The surface this nanobody covers on its target, a bacterial ParE-like toxin domain-containing protein, is formed mostly by helices and the strands beside them. It combines nonpolar and aromatic side chains with a mix of acidic and basic ones.

Target sequence: MKIARTRSFKKEYEKLEVMMRDAVDKKLILLLKNSRHPSLRFKKVKGHAGIWEISITMHYRLLLLIEDNCYTMLRIGTHDILNKI

Starting nanobody (VHH): QVQLQESGGGLVQAGGSLRLSCVASGRTIPIIIWVWFRQAPGKERKFVAAILRGETYYAESVKGRFTISRDNAKNTVHLQMNSLKPEDTAVYYCHSGKGIFYEDYWGKGTQVTVSS

Co-folded model of the target and the binder:
Amino acid sequence: MKIARTRSFKKEYEKLEVMMRDAVDKKLILLLKNSRHPSLRFKKVKGHAGIWEISITMHYRLLLLIEDNCYTMLRIGTHDILNKI
Amino acid sequence: QVQLQESGGGLVQAGGSLRLSCVASGRTIPIIIWVWFRQAPGKERKFVAAILRGETYYAESVKGRFTISRDNAKNTVHLQMNSLKPEDTAVYYCHSGKGIFYEDYWGKGTQVTVSS
Repeated sequence: MKIARTRSFKKEYEKLEVMMRDAVDKKLILLLKNSRHPSLRFKKVKGHAGIWEISITMHYRLLLLIEDNCYTMLRIGTHDILNKI
Repeated sequence: QVQLQESGGGLVQAGGSLRLSCVASGRTIPIIIWVWFRQAPGKERKFVAAILRGETYYAESVKGRFTISRDNAKNTVHLQMNSLKPEDTAVYYCHSGKGIFYEDYWGKGTQVTVSS
């Protein structure tokens, strides 16, 4: 597994409050441990091949691209990020 | 800017123990998370263990056998590996930073070989 991140993800992550950054990190650790864990609500994004969504909190989502065992962190934010891809 | 250096790998018999270390050097940054990954020959790099501030997390395959710990004064993370098995044979990589997947700081790896 290779890991990458976009400039957008870095900027969005930097703007998060400390508690939200910790929540993101915990969910990413969980993704690495068990991608089928129910709390991730891990699912494909309709209409976008290779793009997946995980739930960070009730309102926050993380989008990632999965290709050839490379996980690229695309976006982190509220539901609005689904409209920006 | 920041260099990560793993050490403590080697050849050990099944049932043995090793203690890995990873030291961060260079510019001082707040290190919030340390993660160990491993890559077996011909396989993808896989998660082993993490410590986020003071909370620890383990892959199921190593839970109960491996212990991750950190020494903030020395900017060092350790991985105590007990009850080693041949399937633990891999190059072990250290990753650290302010957040998982946020920075690109990785060590060059240390080889662990467990013989039967």

Every complex described here is a computed model, and every binding outcome is a prediction drawn from it, with nothing measured. Residues are numbered sequentially along each chain, without an antibody numbering scheme.

At the start, the binder's framework and its CDR1 and CDR2 loops gather around target Ile29, while CDR3 reaches from that helix to target Ile3, Arg5 and Tyr13. Each variant makes a swap or two in the template, meaning the best design so far.

The first swap is F101W. In CDR3, Phe101 rests against target Ile3, Leu28, Leu32 and Met73, and its backbone hydrogen bonds to Arg5. The variant underperforms the template in silico. Tryptophan keeps all these contacts, so they don't explain the loss, though its larger ring may fit less comfortably.

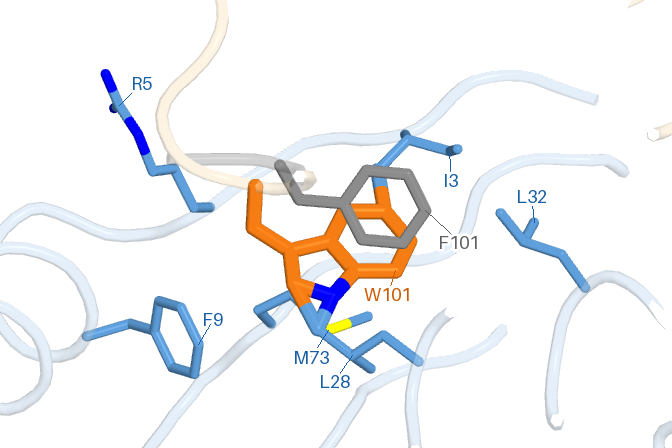
F101W, with the old side chain in gray, the new one in orange, and target residues including Ile3, Leu28 and Met73 in blue. In every panel, a dashed line is a polar contact in that particular model; a bond that most other predictions lack is treated as absent in the text.

A50L enlarges a CDR2 alanine that sits against target Ile29. In silico, it underperforms by a wide margin. The complex cannot be modelled with confidence, which suggests that there is room here for a methyl group but little more.

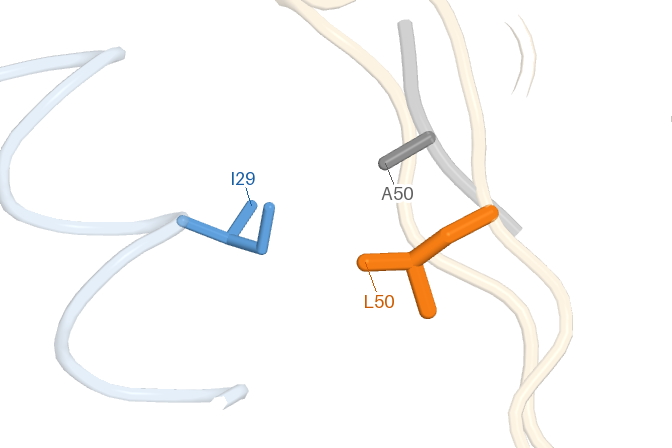
A50L beside target Ile29.

Back in CDR3, I100L replaces an isoleucine that touches target Asp25, Leu28 and Ile29 and hydrogen bonds to Asp25 through its backbone. This variant outperforms in silico and becomes the template. Leu100 packs only against Leu28, and binder Phe101 loses target Leu32, but the backbone at 100 now bonds to Tyr13 as well as Asp25. Moving the side chain's branch away from the backbone may let the loop settle better.

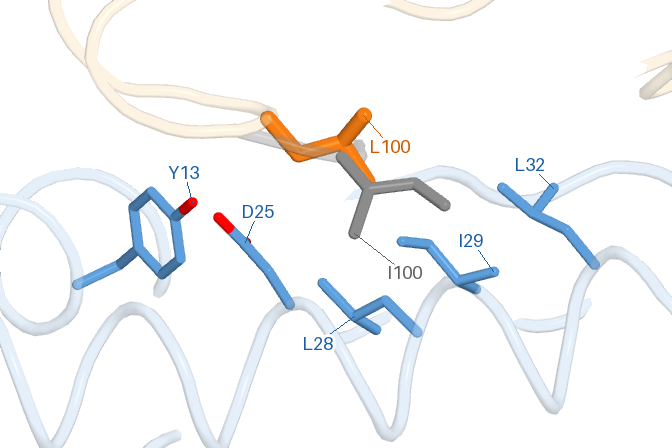
I100L among target Tyr13, Asp25, Leu28, Ile29 and Leu32.

Y57F removes the hydroxyl from a CDR2 tyrosine lying on target Ile29. The prediction is about level with the template, so Tyr57 stays. Phenylalanine holds the same contact, and binder Phe101 regains target Leu32. The hydroxyl seems to contribute little.

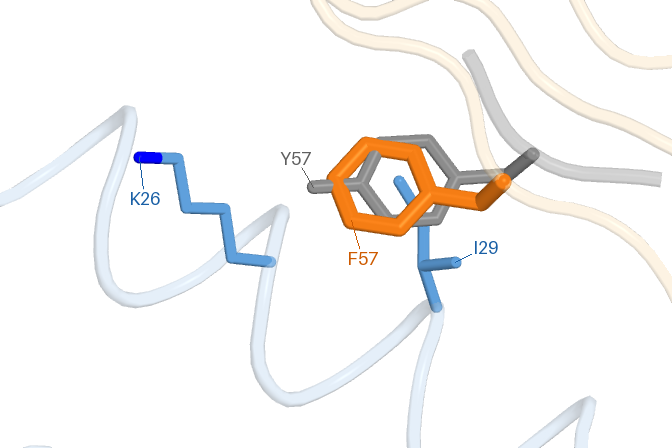
Y57F near target Lys26 and Ile29.

L100G/Y102K changes both Leu100, with its backbone bonds and its contact with target Leu28, and CDR3's Tyr102, which lies along target Tyr13, Glu14 and Arg21. The pair underperforms heavily in silico. Gly100 only grazes Tyr13 and Asp25, whereas Lys102 forms a salt bridge with Glu14 and a backbone bond to Arg5. Losing leucine's bulk and loosening the loop could outweigh those gains, but this variant alone cannot separate the swaps.

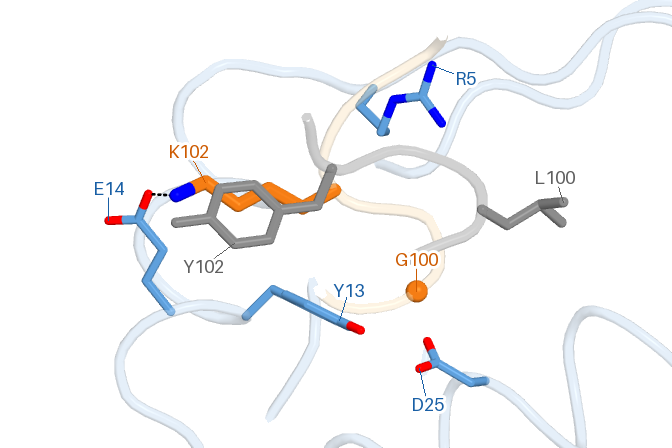
L100G/Y102K with target Arg5, Tyr13, Glu14 and Asp25, the old binder superimposed on the new pose.

L52P puts proline in CDR2, where leucine leans on target Lys26 and Ile29. It underperforms in silico. Pro52 keeps Ile29 but lets go of Lys26, and contacts gained elsewhere do not compensate. Its shorter reach or its constrained backbone may be responsible.

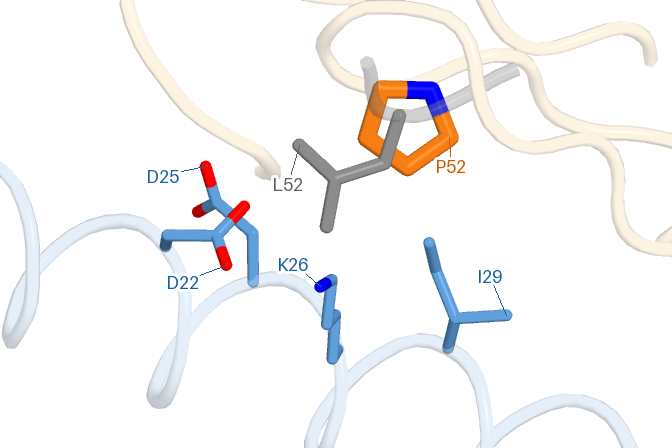
L52P facing target Asp22, Asp25, Lys26 and Ile29.

Next door, R53H exchanges an arginine that forms a salt bridge with target Asp22. The variant roughly ties the template in silico and is not carried forward. Histidine hydrogen bonds to the same aspartate, so a polar partner appears sufficient there, even without a full positive charge.

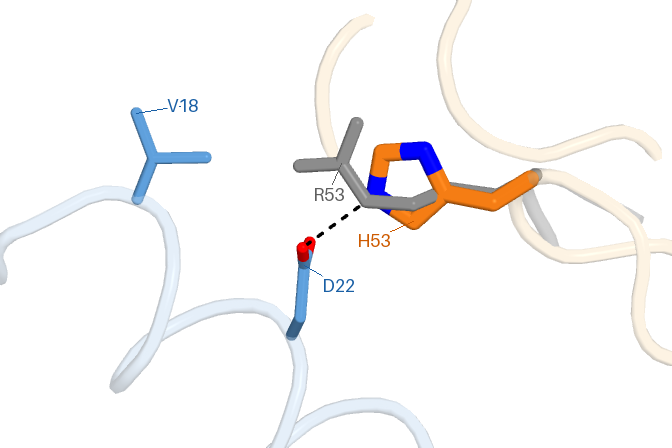
R53H with target Val18 and Asp22.

L52V returns to the binder leucine that spans target Lys26 and Ile29. The result underperforms sharply in silico. Valine retains Lys26 and loses Ile29, the reverse of proline. Together, the two variants suggest that this position needs enough length to reach both.

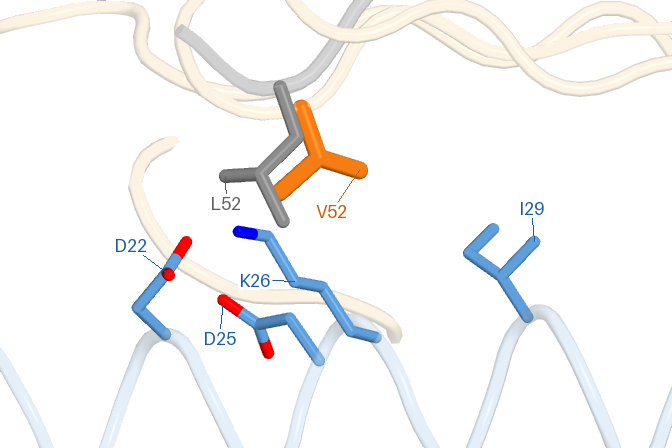
L52V alongside target Asp22, Asp25, Lys26 and Ile29.

Y102K now comes alone, replacing the ring that lies against target Tyr13, Glu14 and Arg21. It outperforms in silico, and the template now carries both Leu100 and Lys102. Lysine touches the same residues and hydrogen bonds to the backbone of Glu14, while binder Leu100 picks up packing against target Asp25. A flexible chain with a polar tip seems to suit this spot, despite the nearby positive charge of Arg21. This also points to glycine as the problem in L100G/Y102K.

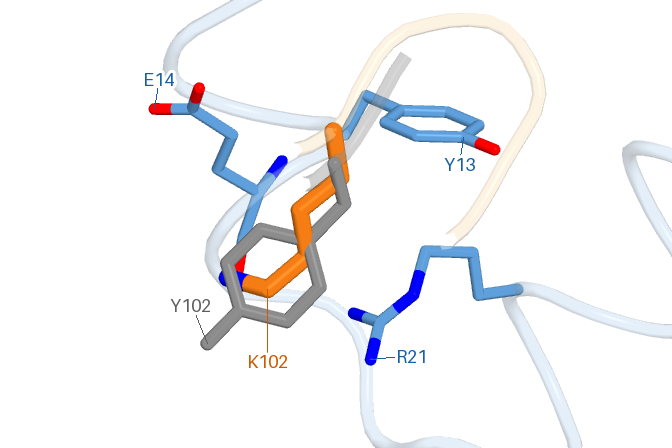
Y102K next to target Tyr13, Glu14 and Arg21.

L100N introduces an amide where leucine contacts target Asp25 and Leu28 and makes backbone bonds to Tyr13 and Asp25. In silico, the variant greatly underperforms. No reliable binding arrangement emerges. Since asparagine is close to leucine in size, the likely trouble is its polarity beside the nonpolar Leu28.

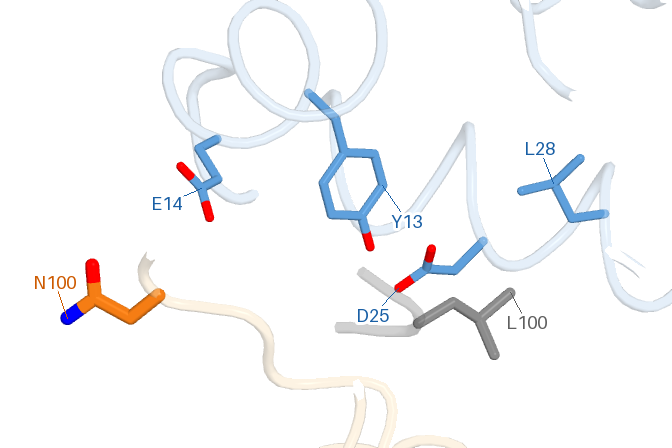
L100N overlaid on the earlier design's pose, with target Tyr13, Glu14, Asp25 and Leu28.

K98H/G99V alters two CDR3 residues: Lys98, which brushes target Arg21, and Gly99, which skims target Tyr13 and Asp25. This combination underperforms severely in silico. The model is too uncertain to yield contacts. Valine might disturb a turn that depends on glycine, although the histidine could also be to blame.

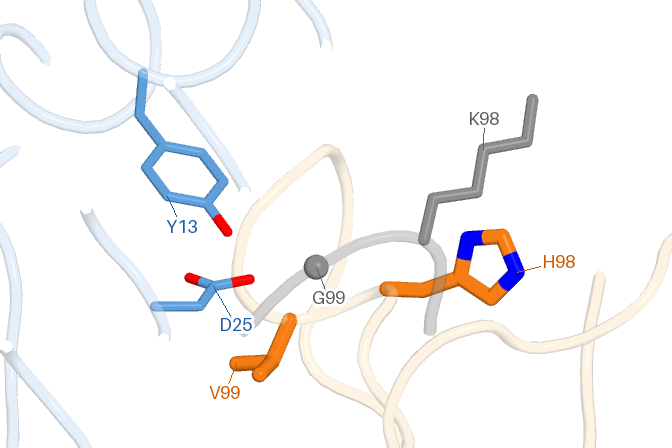
K98H/G99V placed on the earlier design's pose, near target Tyr13 and Asp25.

G99P changes only the glycine, with its faint contact with target Tyr13 and Asp25. It too underperforms by a large margin in silico. Proline packs against Tyr13, but the binder shifts: Leu100 loses its backbone bond to Tyr13 and its packing on Asp25, and Phe101 parts from target Phe9. Glycine probably permits a loop shape that positions the residues after it.

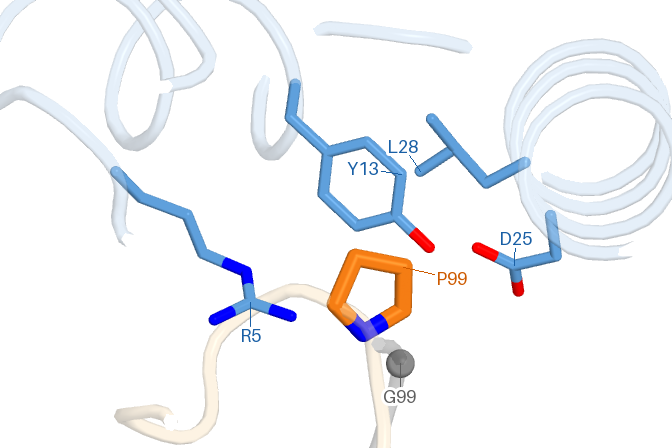
G99P with target Arg5, Tyr13, Asp25 and Leu28, the old binder superimposed on the new pose.

Y57I/K102G replaces the CDR2 ring on target Ile29 and the CDR3 lysine along target Tyr13, Glu14 and Arg21. The variant underperforms steeply in silico, and the binder finds no dependable placement. Losing the ring, losing the lysine's side chain, or both could account for it.

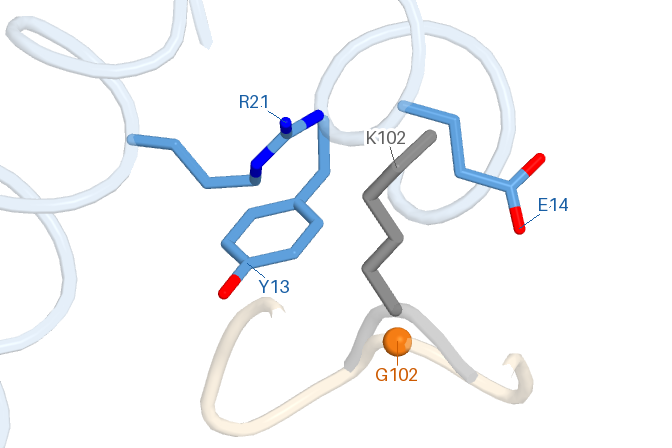
The K102G swap with target Tyr13, Glu14 and Arg21.

Y58E/L100F pairs a swap at CDR2's Tyr58, which scarcely meets target Lys33, with another at Leu100, which packs against target Asp25 and Leu28. It outperforms in silico, and both swaps enter the template. Glu58 remains peripheral. Phe100 preserves the backbone bonds to Tyr13 and Asp25 and reaches target Ile3, Leu28 and Leu32, while binder Ile33 and Leu52 gain contact with Asp25. Fuller coverage of the nonpolar patch is the likeliest explanation, but neither swap is tested alone.

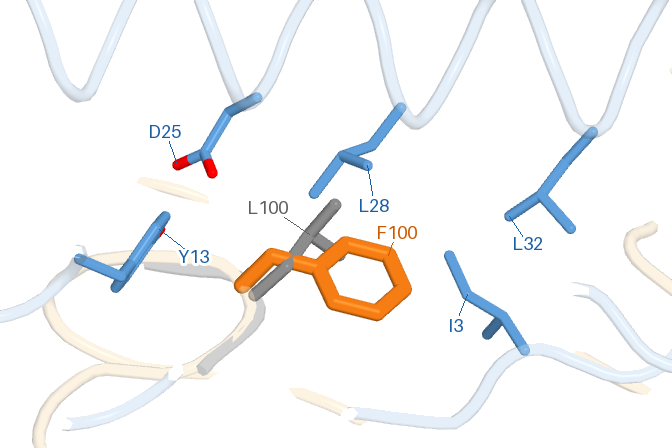
The L100F swap amid target Ile3, Tyr13, Asp25, Leu28 and Leu32.

F100T trades that ring, set against target Ile3, Leu28 and Leu32, for a small polar side chain. The variant strongly underperforms in silico. Thr100 makes only glancing contact with Asp25, and both the nonpolar packing and the backbone bonds at this position disappear. Threonine is probably too short and too polar to hold the loop in place.

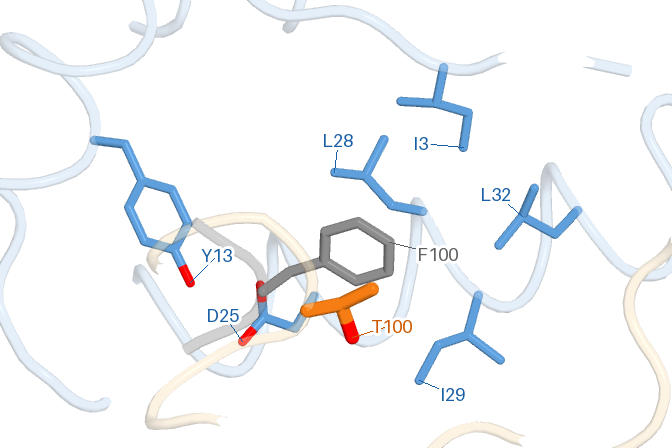
F100T with target residues including Ile3, Asp25, Leu28 and Leu32.

E58K/K102R reverses the charge of Glu58, at the fringe of target Lys33, and substitutes arginine for the lysine along target Tyr13, Glu14 and Arg21. In silico it performs much like the template, which is retained. Lys58 hardly engages the target, and Arg102 packs only against Arg21. Unless the swaps offset each other, the charge at 58 matters little and either basic residue can serve at 102.

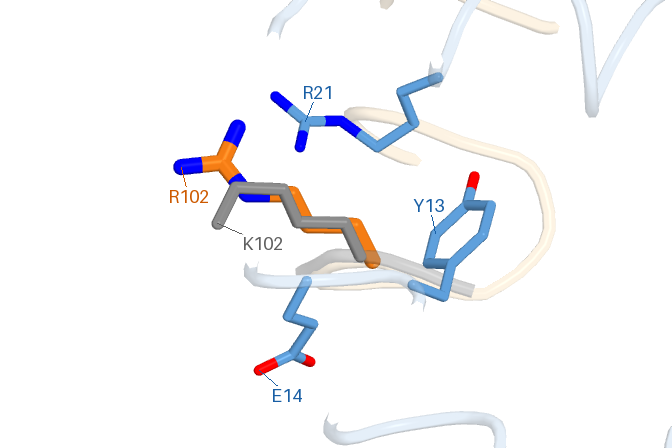
The K102R swap beside target Tyr13, Glu14 and Arg21.

F100Y adds a hydroxyl to the ring that contacts target Ile3, Leu28 and Leu32. It underperforms dramatically in silico. Tyr100 leaves that patch for target Arg5 and Tyr13, keeping the backbone bond to Asp25 but not the one to Tyr13. The cost of burying a hydroxyl among nonpolar side chains may be what drives the ring out.

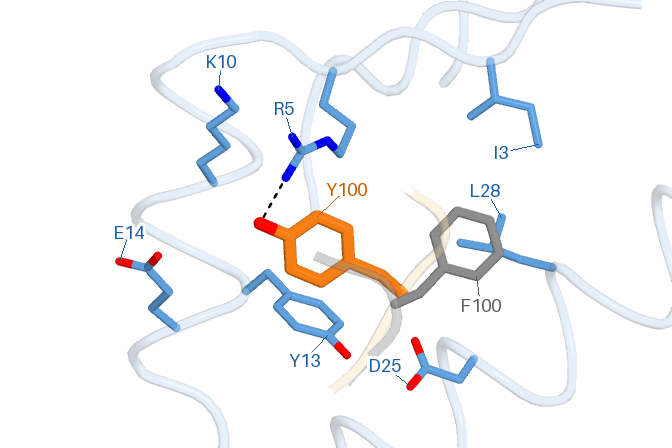
F100Y with target residues including Ile3, Arg5, Tyr13 and Asp25.

The best design overall carries Y58E/I100F/Y102K relative to the starting nanobody. It far outperforms that start in silico, and its interface is predicted with confidence.

Final sequence: QVQLQESGGGLVQAGGSLRLSCVASGRTIPIIIWVWFRQAPGKERKFVAAILRGETYEAESVKGRFTISRDNAKNTVHLQMNSLKPEDTAVYYCHSGKGFFKEDYWGKGTQVTVSS

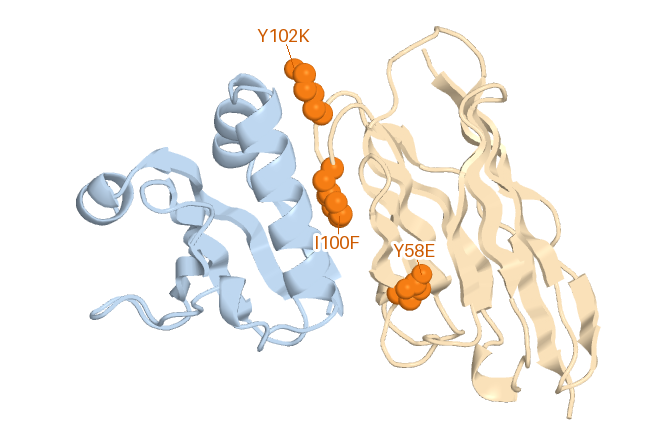
The final complex, with the target in pale blue, the binder in pale orange, and side chains that differ from the start as orange spheres.

Against this target, the predictions favor a CDR3 that covers the patch around target Ile3, Leu28 and Leu32 with sizeable nonpolar side chains. At binder position 100, leucine improves on isoleucine and the best design has phenylalanine, with backbone bonds to target Tyr13 and Asp25. At 101, phenylalanine is preferred to tryptophan, and in the final model it also reaches target Phe9 and Met73. Glycine at 99 appears to set up this loop, and at 102 a long, flexible lysine is favored over tyrosine.

Around target Ile29, the models favor a small alanine at binder position 50 and a leucine at 52 long enough to reach target Lys26 as well, with either tyrosine or phenylalanine at 57. Binder Ile33, Phe37 and Phe47 contact the same helix, though they are never varied. Position 53 accepts arginine or histidine as a partner for target Asp22, and 58 seems tolerant of either charge. The changes the predictions discourage are added bulk at 50, shorter side chains at 52, proline at 99, and glycine or a polar group at 100, even the single hydroxyl of tyrosine.